The target was a guanylate kinase from Gemmatimonadota, possibly a single domain of the protein, and the starting design was a 68-residue minibinder with four helices.

Target sequence: MKSFAVAICAPSGTGKTTVARALVRGGADLLFSVSATTRPARVGEQAGVDYHFVGRDEFEAMIAGGELLEWAEVHGELYGTPRANLERAERDGKLLILDIDVQGAQQVVTARPDTVTIFLLPPSLGALLERLRNRESEDEVRLRQRLETAQRELERLDAFEYVVVNDRLEETVARVGSIIAAERQRRDRQAEQLAALGRRLREDLERERR

Starting design: DEEEIYDKAYYLFELWYEGKGKEFKEEFIELLRSEKDQQKIIMSIAAENMDEEDYDVMEELYEKVKAE

Nothing was measured in the laboratory: the structures were predicted, and each effect was judged by a computed score.

In helix 1 of the binder, Trp16 and Tyr17 lay against target residues including Gly15, Thr18, Arg135 and Leu169. Helix 3 ran past the target's Val43 to Asp50 loop and reached its Arg21. The binder's Asp51, in the following loop, hydrogen-bonded to the target backbone from Gly15 to Thr17, and acidic residues of helix 4 paired with the target's Arg39, Arg42 and Arg135. Each step altered the binder and was compared with the incumbent, the best design up to that point.

## Step 1: Positions 6, 25 and 62

Tyr6Glu, Lys25Ile and Tyr62Ile together were predicted to weaken binding. In helix 1, Tyr6 had hydrogen-bonded to the target's Arg25, and in helix 4, Tyr62 had rested on the target's Val43. Neither shorter replacement held a lasting contact. In helix 2, isoleucine could not reproduce the hydrogen bond from Lys25 to the backbone of the target's Asn134. Any of these losses may have contributed, and the starting design stayed.

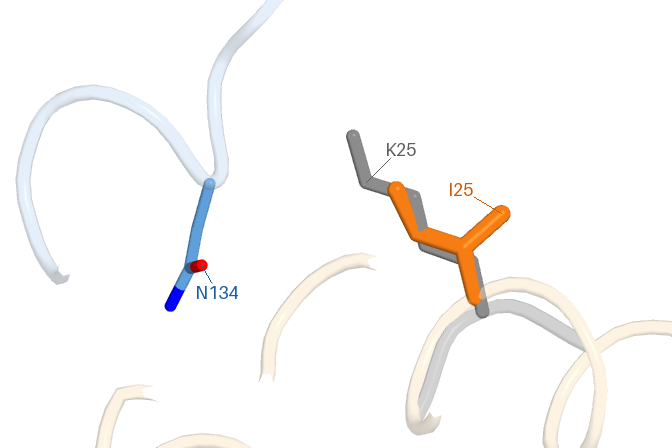
Lys25Ile beside the target's Asn134, with the old side chain in gray, the new one in orange and the target in blue. Dashes in these pictures mark polar contacts in a single prediction; the discussion ignores those that don't recur across predictions.

## Step 2: Positions 48, 56 and 59

With Glu48Tyr, Asp56Trp and Glu59Tyr, computed binding was about the same. Tyr48, in helix 3, gave up a salt bridge to the target's Arg21, but kept the backbone hydrogen bonds to target Arg21 and Asp50 and the packing against target Arg21 and Val49. In helix 4, Trp56 lost a salt bridge to the target's Arg42, while Tyr59 retained contact only with the target's Val43. Neither salt bridge appeared essential in this combination. The swaps were not kept.

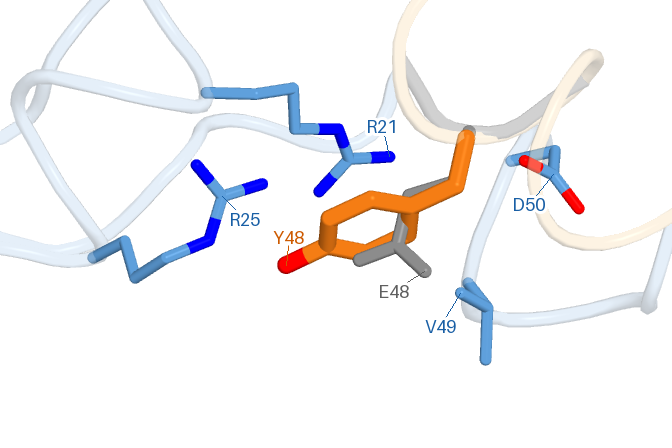
Glu48Tyr with the target's Arg21, Arg25, Val49 and Asp50.

## Step 3: Positions 49, 52 and 54

The variant carrying Asn49Glu, Glu52Tyr and Asp54Trp was far inferior by the score and was dropped. It could not be placed reliably on the target, so its contacts were unknown. Asn49, at the end of helix 3, had hydrogen-bonded to the target's Thr18 and Arg25. In helix 4, Glu52 had paired with target Arg39 and hydrogen-bonded to target Tyr51 and Tyr79, and Asp54 had paired with target Arg135. Replacing both carboxylates with bulky neutral rings was a plausible cause, although no swap was isolated.

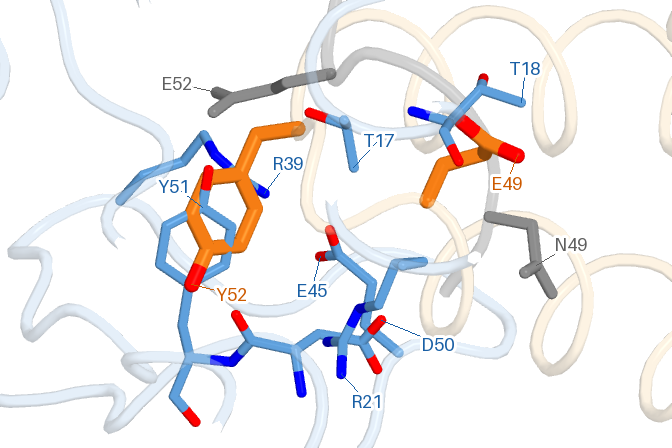
Glu52Tyr and Asn49Glu laid onto the earlier pose, near the target's Thr18, Arg21, Arg39 and Tyr51.

## Step 4: Position 50

Met50Ser left computed binding essentially unchanged. This loop residue only grazed the target's Thr17 and Thr18, whether as a long hydrophobic side chain or a small polar one, which suggested that it contributed little to the interface. Methionine was retained.

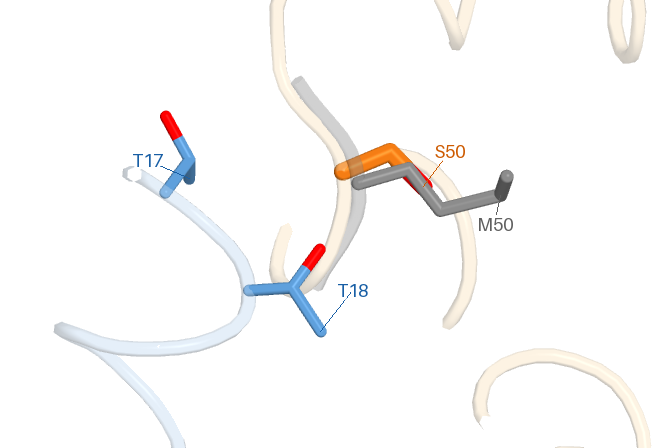
Met50Ser beside the target's Thr17 and Thr18.

## Step 5: Position 55

Tyr55Glu was predicted to strengthen binding, and this variant became the incumbent. The helix 4 tyrosine had leaned on the target's Arg42 and hydrogen-bonded to the backbone of its Val43. Glutamate lost that hydrogen bond but stayed against Arg42 and formed a salt bridge with it. The new charge pair probably outweighed the cost of approaching the target's Glu45. Helix 1 contacts also shifted, with the binder's Phe13 meeting target Thr18 and its Glu14 coming near target Leu169 and Glu170.

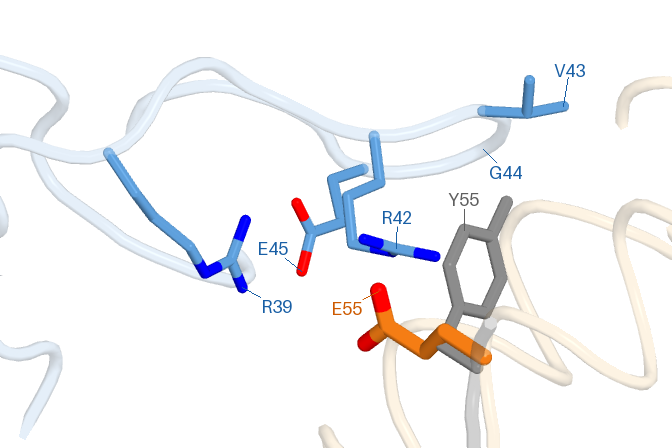
Tyr55Glu with the target's Arg39, Arg42, Val43, Gly44 and Glu45.

## Step 6: Positions 14, 43 and 52

Computed binding fell sharply with Glu14Met, Met43Arg and Glu52Thr, and the set was discarded. No dependable binding geometry emerged. Glu14 had touched the target's Leu169, and Met43, in helix 3, had touched the target's Val43. Threonine at 52, short and neutral, could not have maintained the salt bridge to target Arg39. This second setback involving Glu52 pointed toward its carboxylate, though the other swaps could also have been responsible.

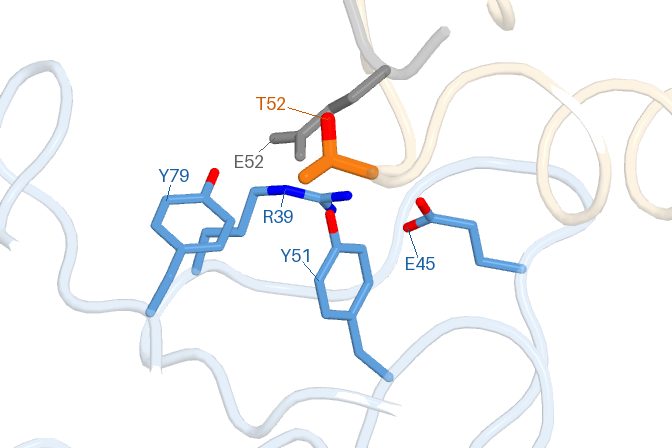
Glu52Thr laid onto the earlier pose, with the target's Arg39, Glu45, Tyr51 and Tyr79.

## Step 7: Positions 43, 48 and 54

Met43His, Glu48Asn and Asp54Asn were together expected to hurt greatly, and the incumbent stood. The variant's position on the target was too uncertain to interpret. Histidine replaced a nonpolar contact with the target's Val43, and the two amides removed the charges that had paired with target Arg21 and Arg135. Since step 2 had tolerated losing the Arg21 salt bridge, that loss alone seemed an insufficient explanation.

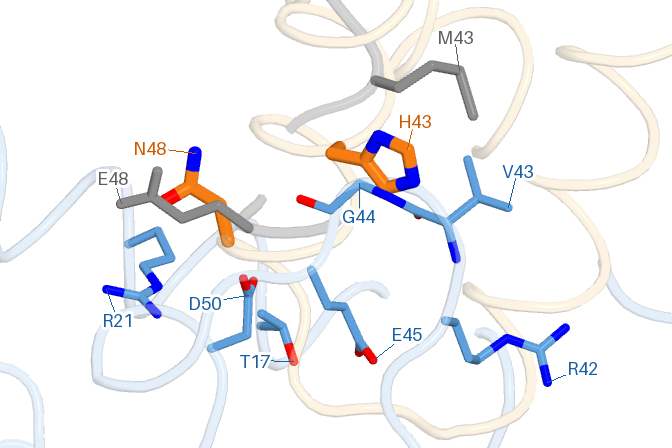
Glu48Asn and Met43His laid onto the earlier pose, near the target's Arg21, Arg42, Val43 and Asp50.

## Step 8: Positions 6, 17 and 44

Combining Tyr6Phe, Tyr17Phe and Ser44Ala gave a design much inferior by the score. Each swap removed a hydroxyl group. Phe6 lost contact with the target's Arg25. Tyr17 had lain against target Gly13, Thr14, Gly15 and Leu169, with a backbone hydrogen bond to target Arg131. Phe17 kept only Gly15 of these and met target Thr18 and Arg135 instead. Position 44, in helix 3, made little contact in either form, so the helix 1 swaps seemed the likelier cause. None was adopted.

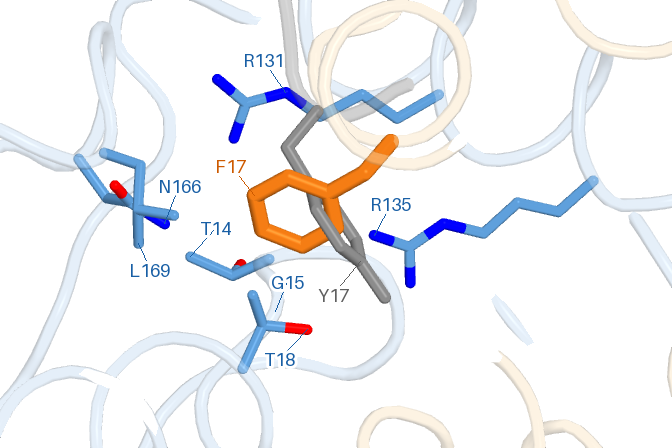
Tyr17Phe among the target's Thr14, Gly15, Thr18, Arg131, Arg135 and Leu169.

## Step 9: Positions 10, 44 and 59

Computed binding went up with Tyr10Trp, Ser44Gln and Glu59Leu, and all three were carried forward. In helix 1, Tyr10 had touched only the target's Ala22, whereas the larger indole also covered target Thr18 and Leu169. Gln44 reached far enough to lie against the target's Gly44 and Gln46. Leu59 gave up a salt bridge to target Arg42 and a hydrogen bond to the target's Val43 backbone, but offered that valine a nonpolar partner. Better packing probably accounted for the gain, although the credit could not be divided.

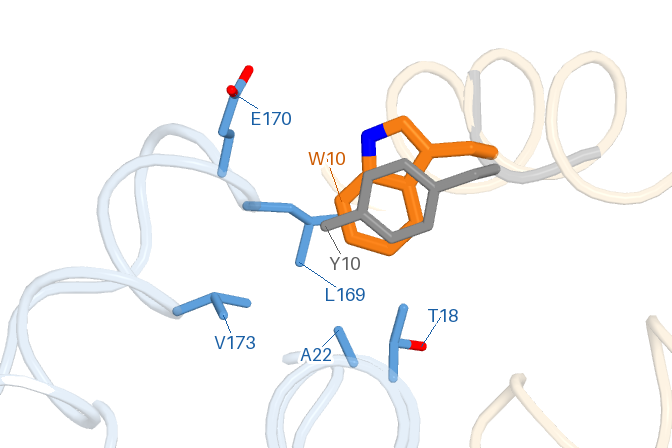
Tyr10Trp with the target's Thr18, Ala22, Leu169, Glu170 and Val173.

## Step 10: Position 49

Asn49Tyr alone was predicted to weaken binding severely and was not kept. The asparagine had been hydrogen-bonded to the target's Thr18 through backbone atoms, which tyrosine also has. With no trustworthy placement of the variant, the contacts did not explain the result.

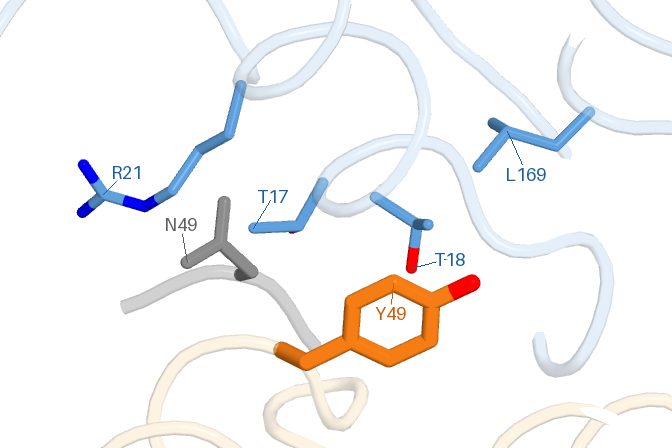
Asn49Tyr near the target's Thr17, Thr18, Arg21 and Leu169.

## Step 11: Positions 13, 49 and 56

Phe13Lys, Asn49Trp and Asp56Ser proved far inferior by the score, leaving the incumbent in place. Again the complex could not be modelled with confidence. Lysine replaced a ring that had rested on the target's Thr18 and added positive charge facing an arginine-rich surface, while tryptophan altered another partner of Thr18. Asp56 had by then only brushed target Arg42, making it the least likely contributor.

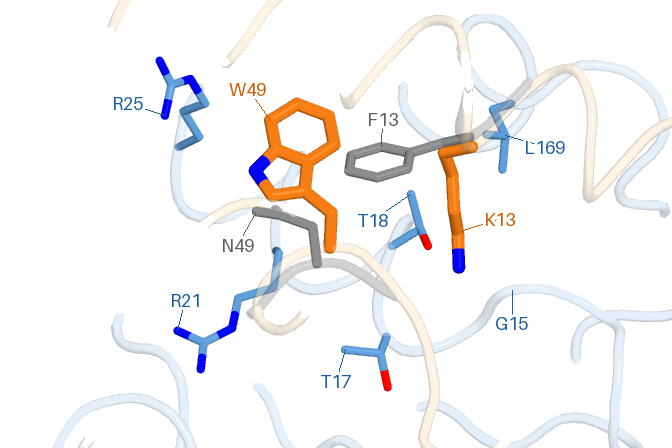
Asn49Trp and Phe13Lys laid onto the earlier pose, near the target's Thr18, Arg21, Arg25 and Leu169.

## Step 12: Positions 52, 53 and 55

Three helix 4 swaps, Glu52Asp, Glu53Asp and Glu55Gly, lowered computed binding and were rejected. Asp52 preserved salt bridges to the target's Arg39 and Arg42 and hydrogen bonds to its Tyr51 and Tyr79. However, the shorter side chain lost its packing and sat near the like-charged target Glu45. Asp53 still bonded to target Ser12 but paired with target Arg146 instead of Arg135. Gly55 removed the salt bridge gained in step 5, and glycine also tends to destabilize helices. Each change may have carried part of the cost.

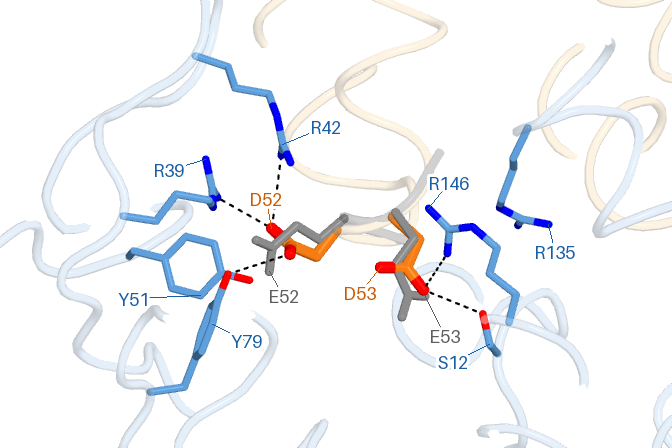
Glu52Asp and Glu53Asp with the target's Ser12, Arg39, Arg42, Tyr51, Tyr79, Arg135 and Arg146.

## Step 13: Position 19

Gly19Asn was expected to hurt substantially, and glycine stayed. In the loop after helix 1, Gly19 had made a backbone hydrogen bond to the target's Asn134. The variant settled into no reliable arrangement, so the cause was uncertain. A side chain may have crowded this close approach or disturbed the turn.

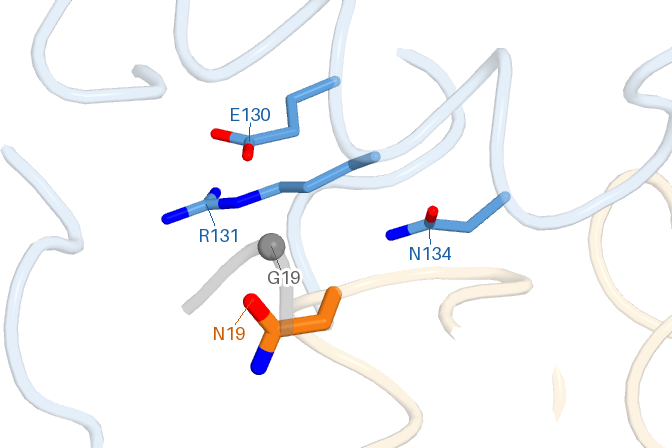
Gly19Asn laid onto the earlier pose, beside the target's Glu130, Arg131 and Asn134.

## Step 14: Positions 14, 49 and 58

Glu14Ser, Asn49Tyr and Met58Phe yielded a design superior by the score, which became the incumbent. Serine removed a negative charge close to the target's Glu170, probably easing repulsion. Tyr49 preserved the backbone hydrogen bonding to target Thr18 and laid its ring against target Arg21. Position 58, in helix 4, had no persistent target contact before or after. Asn49Tyr alone had fared very poorly in step 10, so its effect apparently depended on one or both companions, in a way the contacts did not reveal.

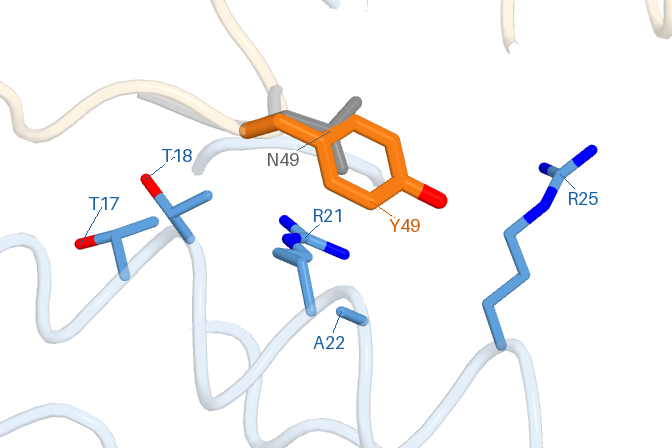
Asn49Tyr with the target's Thr17, Thr18, Arg21, Ala22 and Arg25.

## Step 15: Position 51

After Asp51Tyr, computed binding dropped steeply, and the swap was discarded. The aspartate had hydrogen-bonded to the backbone of the target's Gly15, Lys16 and Thr17. These belong to the phosphate-binding loop, whose backbone amides suit a compact anion. Tyrosine left that site for the target's Val43 and Glu45, and helix 1 contacts rearranged. This single swap suggested that the carboxylate served as an anchor, much as a phosphate would.

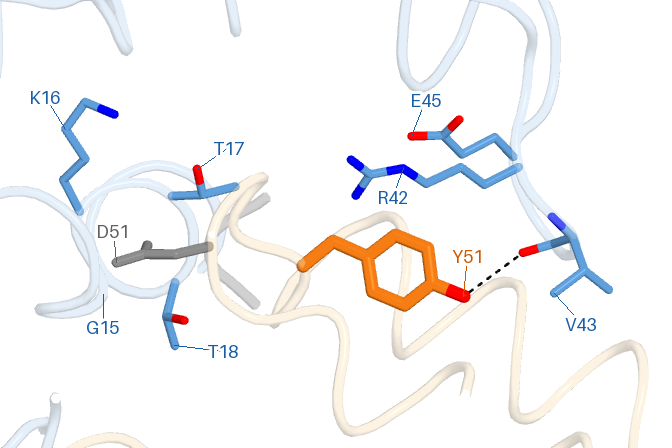
Asp51Tyr with the target's Gly15, Lys16, Thr17, Val43 and Glu45.

## Step 16: Position 48

Glu48Met was predicted to weaken binding markedly and was not adopted. Glutamate had formed a salt bridge with the target's Arg21, touched its Val49 and made backbone hydrogen bonds to its Arg21 and Asp50. The methionine variant could not be positioned with any certainty. Lost charge was an incomplete explanation, because neutral tyrosine had been tolerated in step 2, albeit with other swaps and in an earlier design.

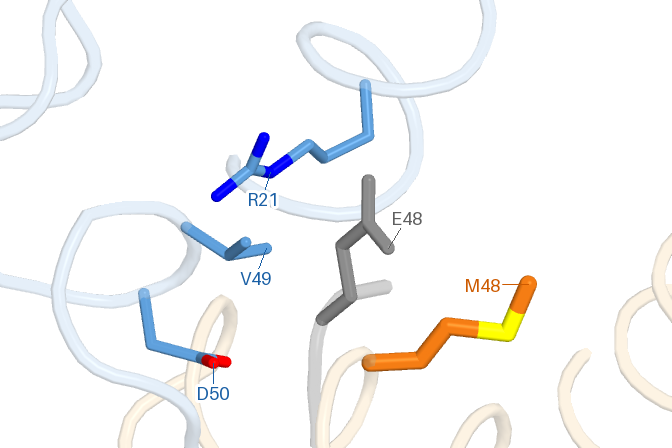
Glu48Met laid onto the earlier pose, with the target's Arg21, Val49 and Asp50.

## The final design and the target's preferences

The best design was that of step 14, carrying Tyr10Trp, Glu14Ser, Ser44Gln, Asn49Tyr, Tyr55Glu, Met58Phe and Glu59Leu. It was far superior to the start by the score, and its interface was predicted with confidence.

Final design: DEEEIYDKAWYLFSLWYEGKGKEFKEEFIELLRSEKDQQKIIMQIAAEYMDEEDEDVFLELYEKVKAE

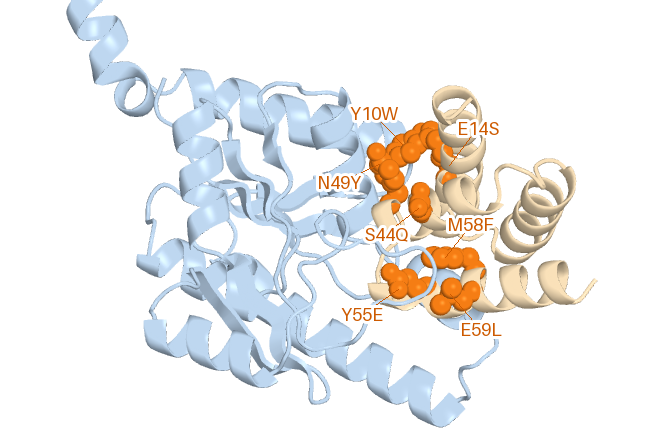
The final complex, with the target in pale blue, the binder in pale orange and the side chains that differ from the start as orange spheres.

The predictions favored a binder that met this target's backbone amides and arginines with carboxylates. Single swaps supported Asp51 against the target's Gly15 to Thr17, Glu48 at its Arg21 and Glu55 at its Arg42, as well as glycine at binder position 19. Combined swaps gave weaker support to Glu52, at the target's Arg39, Tyr51 and Tyr79, and to Asp54, at its Arg135.

Around these charges, the favored design placed aromatic Trp10, Phe13 and Tyr17 near the target's Thr18, Gln44 along its Gly44 and Gln46, and Leu59 and Tyr62 against its Val43. It also had a neutral residue at 14, near the target's Glu170. Tyr49 was favored only alongside Ser14 and Phe58, while binder position 50 accepted either methionine or serine.

The predictions argued most directly against a bulky neutral residue at binder position 51, methionine at 48 and asparagine at 19. Less directly, they disfavored shortening or neutralizing Glu52, removing the charge of Asp54, and stripping the hydroxyls from Tyr6 and Tyr17.